# Mutating an antibody Fv against an XRE family regulator

The target is an XRE family transcriptional regulator from Eubacteriales, or possibly one domain of it: MEPMYLSIQPVETGKRIKQLLSEQNYTIREVQGAFGFENPQAIYKWIAGKSLPSLDNFIILSRLLHTSIENILVIDGDIPRLWVSLNQWFNDIFSLLPYNRVIRK

The starting binder is an antibody Fv: VH: EVQLVQSGAEVKKPGASVKVSCKASGYTFTRRSIHWVRQAPGQGLEWIGYILPIFGTATYARKFQGRVTMTADTSTSTVYMELSSLRSEDTAVYYCARLDASVDDGFVYWGQGTLVTVSS VL: DVQVTQSPSSLSASVGDRVTITCRSSQSLLLDFGINFLSWYLHKPGKAPQLLIYEASKRASGVPDRFSGSGSGTDFTLTISSLQPEDFATYYCQQSFYSILTFGQGTKVEIK

The two are predicted to dock like this:
């Protein structure tokens, strides 16, 4: 069995954090208050992908955003996600074969 | 529409406490902070603090630490600011205010103000 | 606490005048990514304050074009290009970079 090489994508995770905060209609001030931060620097660094939240801060984010930590993360090399994409591409190729084009559902 | 409606004017003696209410409507109450700002006669605006109802957390200006308490009642969508050990210099109009998500750092929504008079 | 100081404390002007008010912060209000956490408010007796400018230079919704904000870091300016009768009021700058917010002492703009 080969070792798994998964990594968090900081820039894409930061974009996801920003998206989720916007969907919940939170202001940066309100997020800052929830974390007890003196200023918003850390939050803007997360959103820009310059740093990741600590694990404790991910827990707080998950409660604030009403979602799981995994839904907040963007992970590179996730084999289940790659597997789903390959299956979708394979099915699309089947539908383009001459016989499948004529009978297409 | 976002609305902040405050309780009526109060007259208090020095050493007493006052509790001003701010009833919010037109948004999801628990997810927005409510701030309190006052203006004494002949003076400028002074920030007192805020409360975030979803976590029950509050932050107060150093000047008011120990004399102010902010609470929230989610069942009535109402925030309270209680100021104790009142002095004559606490005579002011007290406002509640809310940020808007589109501006993040600006108070767009304000209550009508509550006059608190402290006199012997 | 971060101090924000306005100048002047008061001024007299006529309708049509250009008015400039300055605000200086004891610490930088500039976020590393180019956002300045400085707002300007208009306040008239008997009314709630009204947000004019946020992020140092952005006009709030419904605020006339004659109001503009500029500056960065520690030095900020509110400009009223042509003063109107409804603009006679007290103006406040306010920092919101830190968890404890502070207002300037105010600048009263009076009719000459």
């Amino acid at each position: 069995m080969e070792p798994m090489y998964l990594s968090i994508q900081p820039v894409e995770t930061g974009k996801r954090i920003k998206q989720l905060l916007s969907e919940q209609n939170y202001t940066i001030r309100e997020v800052q208050g929830a974390f007890g931060f003196e200023n918003p620097q850390a939050i803007y660094k997360w959103i820009a992908g310059k740093s990741l939240p600590s694990l404790d801060n991910f827990i707080i984010l998950s409660r604030l955003l009403h979602t799981s930590i995994e839904n907040i993360l963007v992970i590179d090399g996730d084999i289940p996600r790659l597997w789903v994409s390959l299956n979708q591409w394979f099915n699309d190729i089947f539908s383009l074969l001459p016989y499948n084009r004529v009978i297409r559902k | 529409e976002v609305q902040l409606v405050q309780s009526g004017a109060e007259v208090k003696k020095p050493g007493a406490s006052v509790k001003v209410s701010c009833k919010a409507s037109g948004y999801t109450f628990t997810r927005r902070s409510i701030h309190w700002v006052r203006q004494a006669p002949g003076q400028g605006l002074e920030w007192i603090g805020y409360i975030l109802p979803i976590f029950g957390t509050a932050t107060y200006a150093r000047k008011f630490q120990g004399r102010v308490t902010m609470t929230a009642d989610t069942s009535t969508s109402t925030v309270y600011m209680e100021l104790s050990s009142l002095r004559s210099e606490d005579t002011a109009v007290y406002y509640c205010a809310r940020l808007d998500a589109s501006v993040d750092d600006g108070f767009v929504y304000w209550g009508q103000g509550t006059l608190v008079t402290v006199s012997s | 606490d971060v101090q924000v100081t306005q100048s002047p404390s008061s001024l007299s002007a006529s309708v049509g005048d250009r008015v400039t008010i300055t605000c200086r912060s004891s610490q930088s209000l500039l976020l590393d990514f180019g956002i300045n956490f400085l707002s300007w408010y208009l306040h008239k007796p008997g009314k709630a304050p009204q947000l004019l400018i946020y992020e140092a230079s952005k006009r709030a919704s419904g605020v006339p074009d004659r109001f503009s904000g500029s500056g960065s870091g520690t030095d900020f300016t509110l400009t009223i290009s042509s003063l109107q009768p409804e603009d006679f009021a007290t103006y406040y700058c306010q920092q919101s970079f830190y968890s404890i917010l502070t207002f300037g002492q105010g600048t009263k703009v009076e009719i000459k």

Heavy and light chain residues carry the prefixes H: and L:, and target residues have none. Numbering runs sequentially along each chain. All structures and binding effects here come from computation, not experiment.

The site spans helices and loops from Q24 to K50, along with L64 and H66. The heavy chain faces Q24 to A34 and L64, while the light chain meets R29 and the stretch from E38 to K50. Each variant is compared with its parent, the best design so far.

## L to N at position H:52 and D to E at position L:32

H:L52, in CDR-H2, rests against E30 and A34, and L:D32, in CDR-L1, hydrogen-bonds to Q41. With both mutated, the modelled interface is essentially unchanged, and the parent stays.

H:N52 only grazes the helix, L:E32 forms a salt bridge with K45, and H:I54 picks up Y26. Gains and losses may cancel, though the mutations cannot be judged separately.

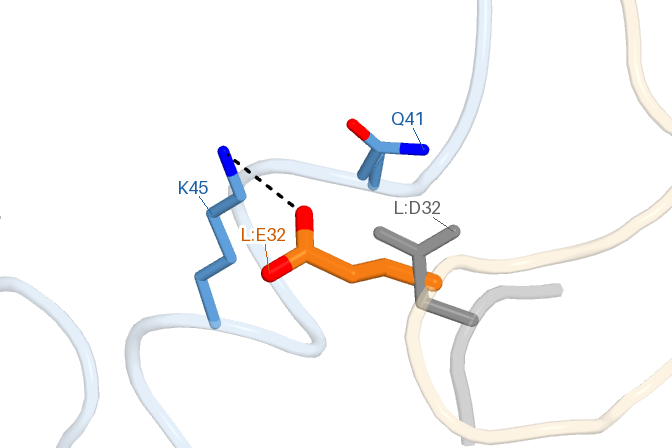
D to E at position L:32 beside Q41 and K45, with the old side chain gray, the new one orange and target residues blue. Here and below, any dashes link polar atoms that lie close in one sampled model; the text follows the consensus of the predictions, so the two can differ.

## S to Q at position L:96

L:S96, in CDR-L3, hydrogen-bonds to R29 through its backbone. Glutamine makes the modelled interface deteriorate and is dropped.

This variant has no reliable pose, so contacts cannot explain the result.

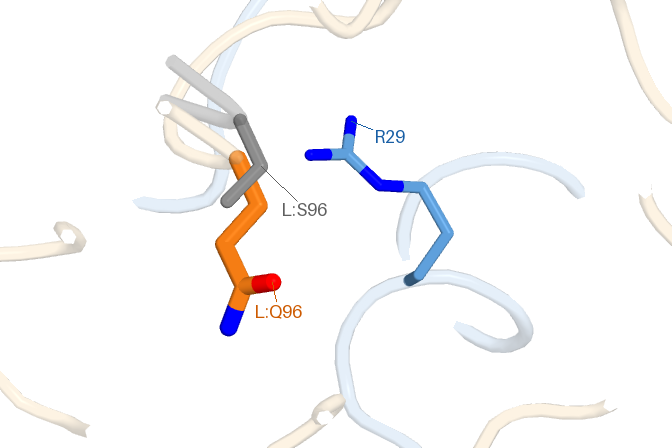
S to Q at position L:96, with target R29.

## R to N at position H:31 and A to T at position H:101

H:R31, in CDR-H1, hydrogen-bonds to Q24, while H:A101, in CDR-H3, brushes N25 and T27. The modelled interface improves, and both mutations enter the parent.

H:N31 bonds to the Q24 backbone and lies against Y26, whereas H:T101 hardly reaches N25. The contacts change more at H:31, but this variant alone cannot assign the credit.

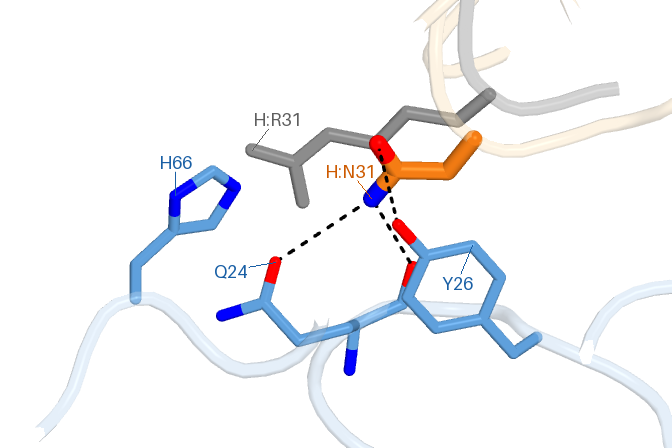
R to N at position H:31, with target Q24, Y26 and H66.

## R to N at position H:32

H:R32, in CDR-H1, hydrogen-bonds to the backbone and side chain of N25 and leans on N25 and E30. With asparagine the modelled interface improves, giving a new parent.

H:N32 keeps the backbone bond and adds one to E30. Nearby, H:T101 settles against N25 and T27, and H:D104 bonds to the I28 backbone. The compact amide probably lets the heavy chain loops sit more snugly.

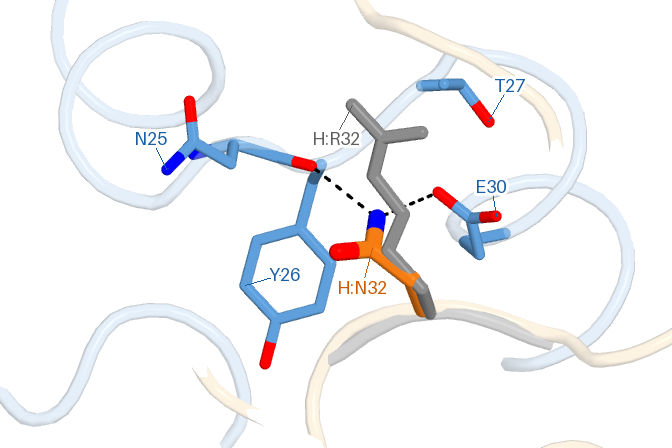
R to N at position H:32, with target N25, Y26, T27 and E30.

## N to R at position H:31

H:N31 now hydrogen-bonds to the Q24 backbone and to Y26, whose side chain it also lies against. When arginine returns, the modelled interface deteriorates, so asparagine stays.

H:R31 engages Q24 more extensively but loses the bond to Y26, and L:L31 leaves P40. This isolates a benefit of asparagine, plausibly because its length suits bonding to Q24 and Y26 together.

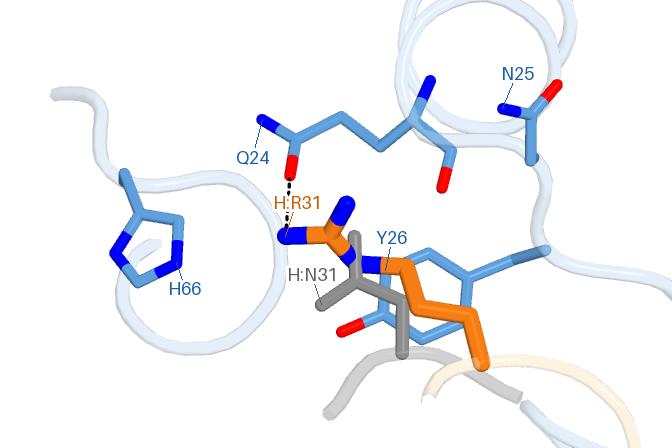
N to R at position H:31, with target Q24, N25, Y26 and H66.

## Y to T at position L:98

L:Y98, in CDR-L3, packs against E38 while its backbone bonds to R29. The modelled interface deteriorates with threonine, and tyrosine is kept.

The backbone bond survives, but the E38 packing goes and L:F97 loses P40. Threonine seems too small to replace the ring's surface.

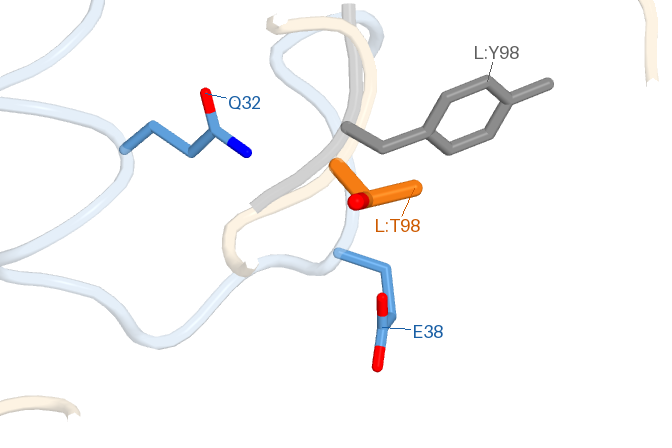
Y to T at position L:98, with target Q32 and E38.

## L to E at position H:99

H:L99, in CDR-H3, sits against T27 and R29. With glutamate the modelled interface deteriorates sharply, and the parent stands.

H:E99 does form a salt bridge with R29, as does L:D32 with K45. However, H:N31 loses its bond to Y26, H:D104 its bond to I28, and H:L52 its packing on A34. Stripping water from a carboxylate here probably costs more than the ion pair returns.

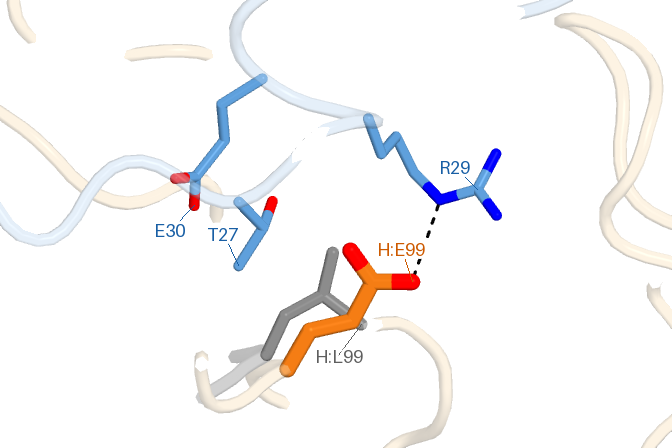
L to E at position H:99, with target T27, R29 and E30.

## S to N at position L:99

L:S99, in CDR-L3, touches E38 and shares a backbone-to-backbone hydrogen bond with it. Asparagine leaves the modelled interface about level and is not adopted.

These contacts persist, although H:N32 loses its bond to E30. A main-chain interaction may well be indifferent to this modest swap.

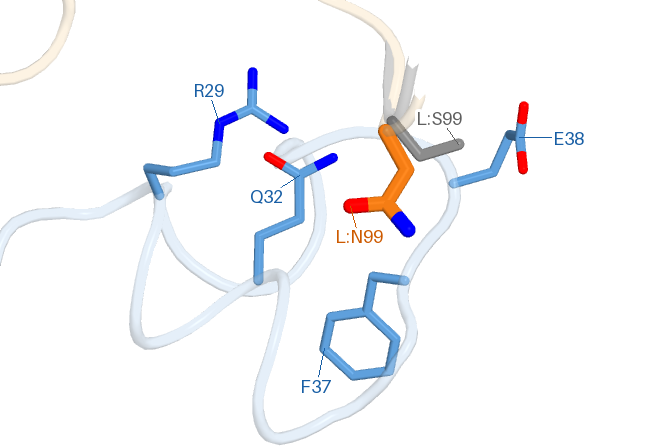
S to N at position L:99, with target R29, Q32, F37 and E38.

## D to N at position L:32

L:D32 rests on Q41 and hydrogen-bonds to it. The modelled interface holds steady with asparagine, and the parent is retained.

L:N32 still meets Q41, now bonding through its own backbone, which suggests that the negative charge is dispensable.

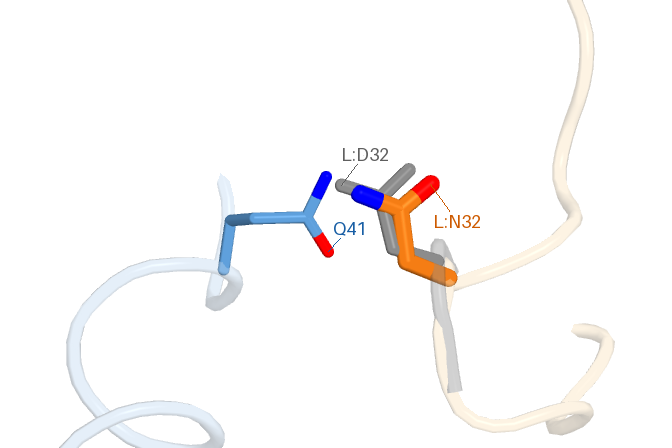
D to N at position L:32, with target Q41.

## N to R at position H:31 and Y to T at position L:98

H:N31 bonds to Q24 and Y26, and L:Y98 contacts R29 and E38. Mutated together, they make the modelled interface deteriorate greatly, and neither change is kept.

H:R31 merely leans on Y26, L:T98 retains only its backbone bond to R29, and L:F97 loses P40. Each mutation is unfavorable alone, and the penalties appear to accumulate.

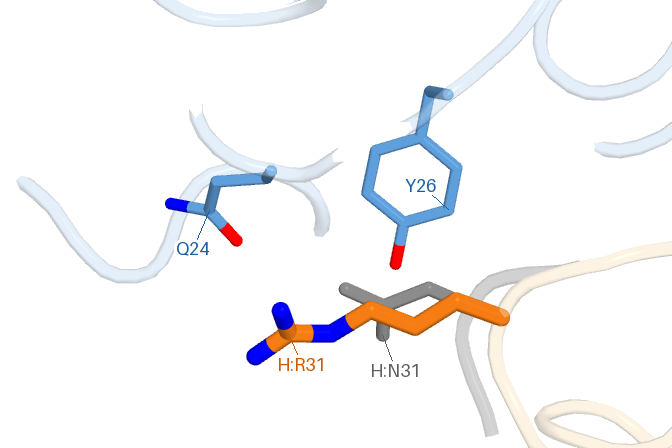
N to R at position H:31, with target Q24 and Y26.

## L to D at position H:99 and L to N at position L:31

H:L99 covers T27 and R29, while L:L31, in CDR-L1, nestles against P40, Q41 and Y44. The modelled interface deteriorates severely, so the parent remains.

No trustworthy pose emerges. Making both hydrophobic contacts polar is a plausible cause, consistent with glutamate at H:99, but each mutation's share is unknown.

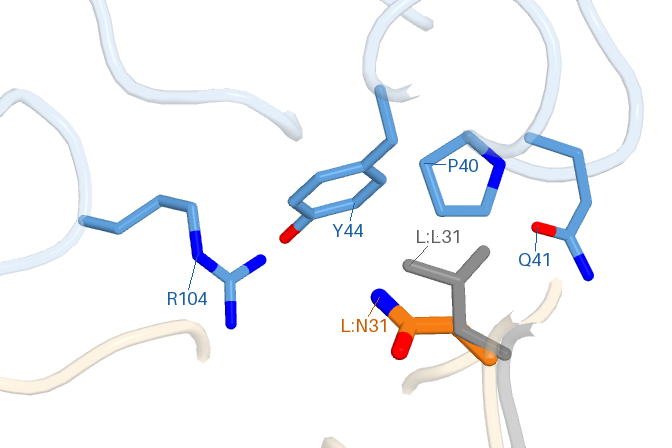
L to N at position L:31, with target P40, Q41, Y44 and R104.

## F to T at position L:97

L:F97, in CDR-L3, lies on N39 and P40. Threonine brings a large deterioration of the modelled interface and is discarded.

L:T97 only skims its target neighbors, and H:S33 loses its packing on E30. A new salt bridge from L:D32 to K45 does not compensate. The target loop likely needs a broad nonpolar partner, and aromatic rings pack well against proline.

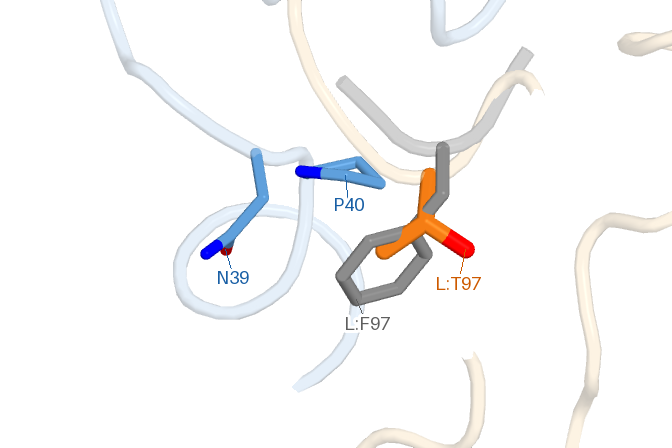
F to T at position L:97, with target N39 and P40.

## T to S at position H:101

H:T101 touches N25 and T27. With serine the modelled interface is much the same, and threonine stays.

H:S101 keeps N25 but releases T27, while H:F55 gains I60. The threonine methyl group apparently matters little.

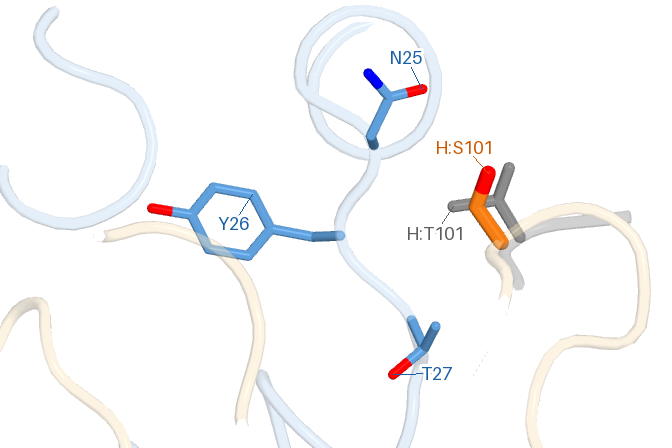
T to S at position H:101, with target N25, Y26 and T27.

## I to L at position H:54

H:I54, in CDR-H2, packs against L64. The modelled interface deteriorates with leucine, which is not carried forward.

H:L54 meets Y26 instead, and H:L52 loses A34. Since these side chains are isomers, the difference probably lies in how their branching fits the surface.

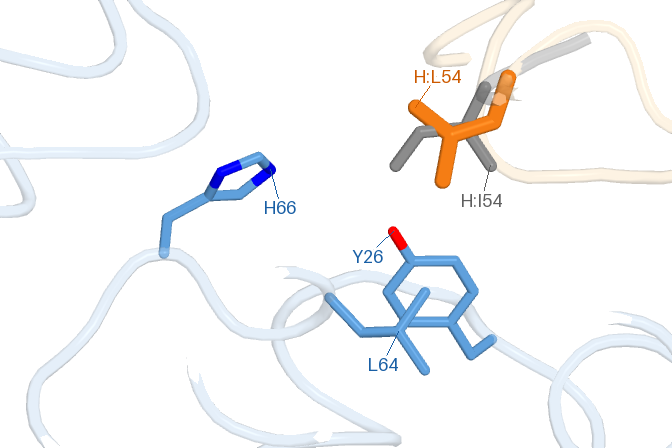
I to L at position H:54, with target Y26, L64 and H66.

## L to V at position L:31

L:L31 contacts P40, Q41 and Y44. With valine the modelled interface improves, and this variant becomes the parent.

L:V31 keeps Q41 and Y44, while L:F97 gains packing on Q41 and a bond from its backbone to Q32. The smaller side chain may make room for CDR-L3 to settle. That seems to outweigh the loss of H:T101 packing on T27 and of the bonds from H:D104 to I28 and from the L:D32 side chain to Q41.

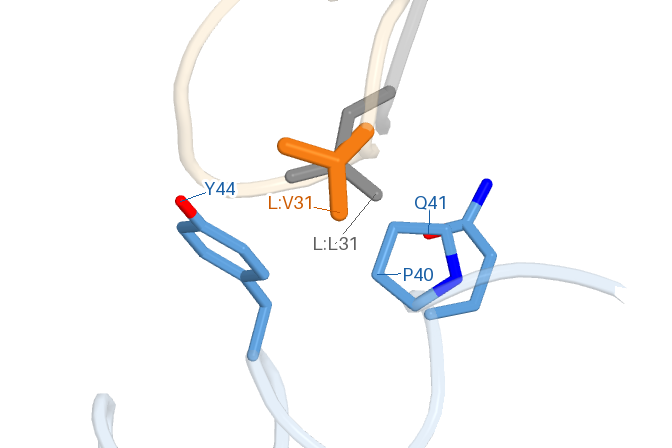
L to V at position L:31, with target P40, Q41 and Y44.

## N to R at position H:31 and Y to T at position L:98, alongside L:V31

In this parent H:N31 still bonds to Q24 and Y26, and L:Y98 contacts R29, E38 and N39. The modelled interface deteriorates steeply, and the pair is rejected.

H:R31 bonds only to Q24, and L:T98 only to R29. H:D104 also loses its bond to Y44, L:F97 its bond to Q32, and L:S99 its packing on E38. Valine evidently cannot offset weaker contacts in both regions.

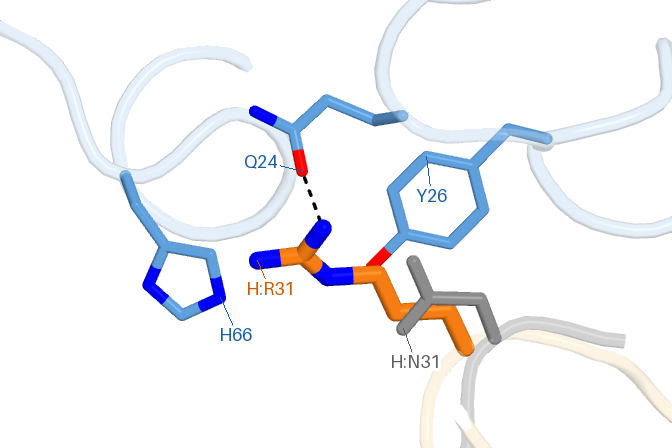
N to R at position H:31, with target Q24, Y26 and H66.

## What this target wants

The best design overall is: VH: EVQLVQSGAEVKKPGASVKVSCKASGYTFTNNSIHWVRQAPGQGLEWIGYILPIFGTATYARKFQGRVTMTADTSTSTVYMELSSLRSEDTAVYYCARLDTSVDDGFVYWGQGTLVTVSS VL: DVQVTQSPSSLSASVGDRVTITCRSSQSLLVDFGINFLSWYLHKPGKAPQLLIYEASKRASGVPDRFSGSGSGTDFTLTISSLQPEDFATYYCQQSFYSILTFGQGTKVEIK

It carries R to N at positions H:31 and H:32, A to T at position H:101, and L to V at position L:31. Its modelled interface is greatly improved over the start and is predicted with moderate confidence.

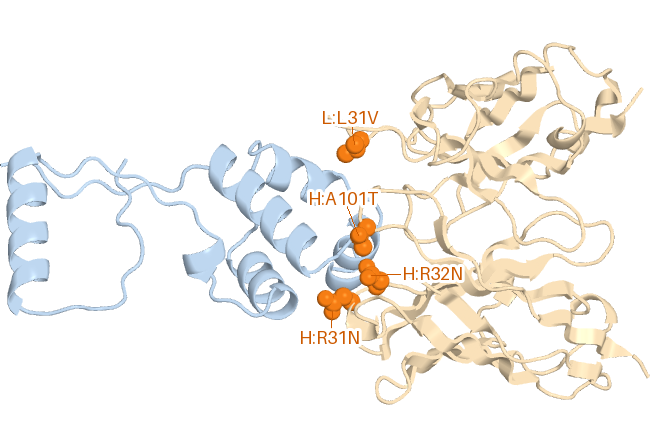
The final complex, with the target pale blue, the binder pale orange and side chains that differ from the start as orange spheres.

The predictions favor short, neutral amides at H:31 and H:32, bonding to Q24, N25, Y26 and E30. They favor aromatic rings at L:97 and L:98 over the loop from E38 to P40, with the CDR-L3 backbone holding R29 and E38. Aliphatic contacts do best with particular shapes: leucine at H:99 against T27 and R29, isoleucine at H:54, and valine at L:31 against Q41 and Y44. Conservative changes at L:32, L:99 and H:101 are tolerated.

The predictions disfavor arginine at H:31 or H:32, glutamine at L:96, threonine in place of the CDR-L3 rings, and an acid at H:99, however inviting R29 looks. No variant that gains a salt bridge improves the modelled interface, so close packing and well-placed hydrogen bonds appear to matter more here than added charge pairs.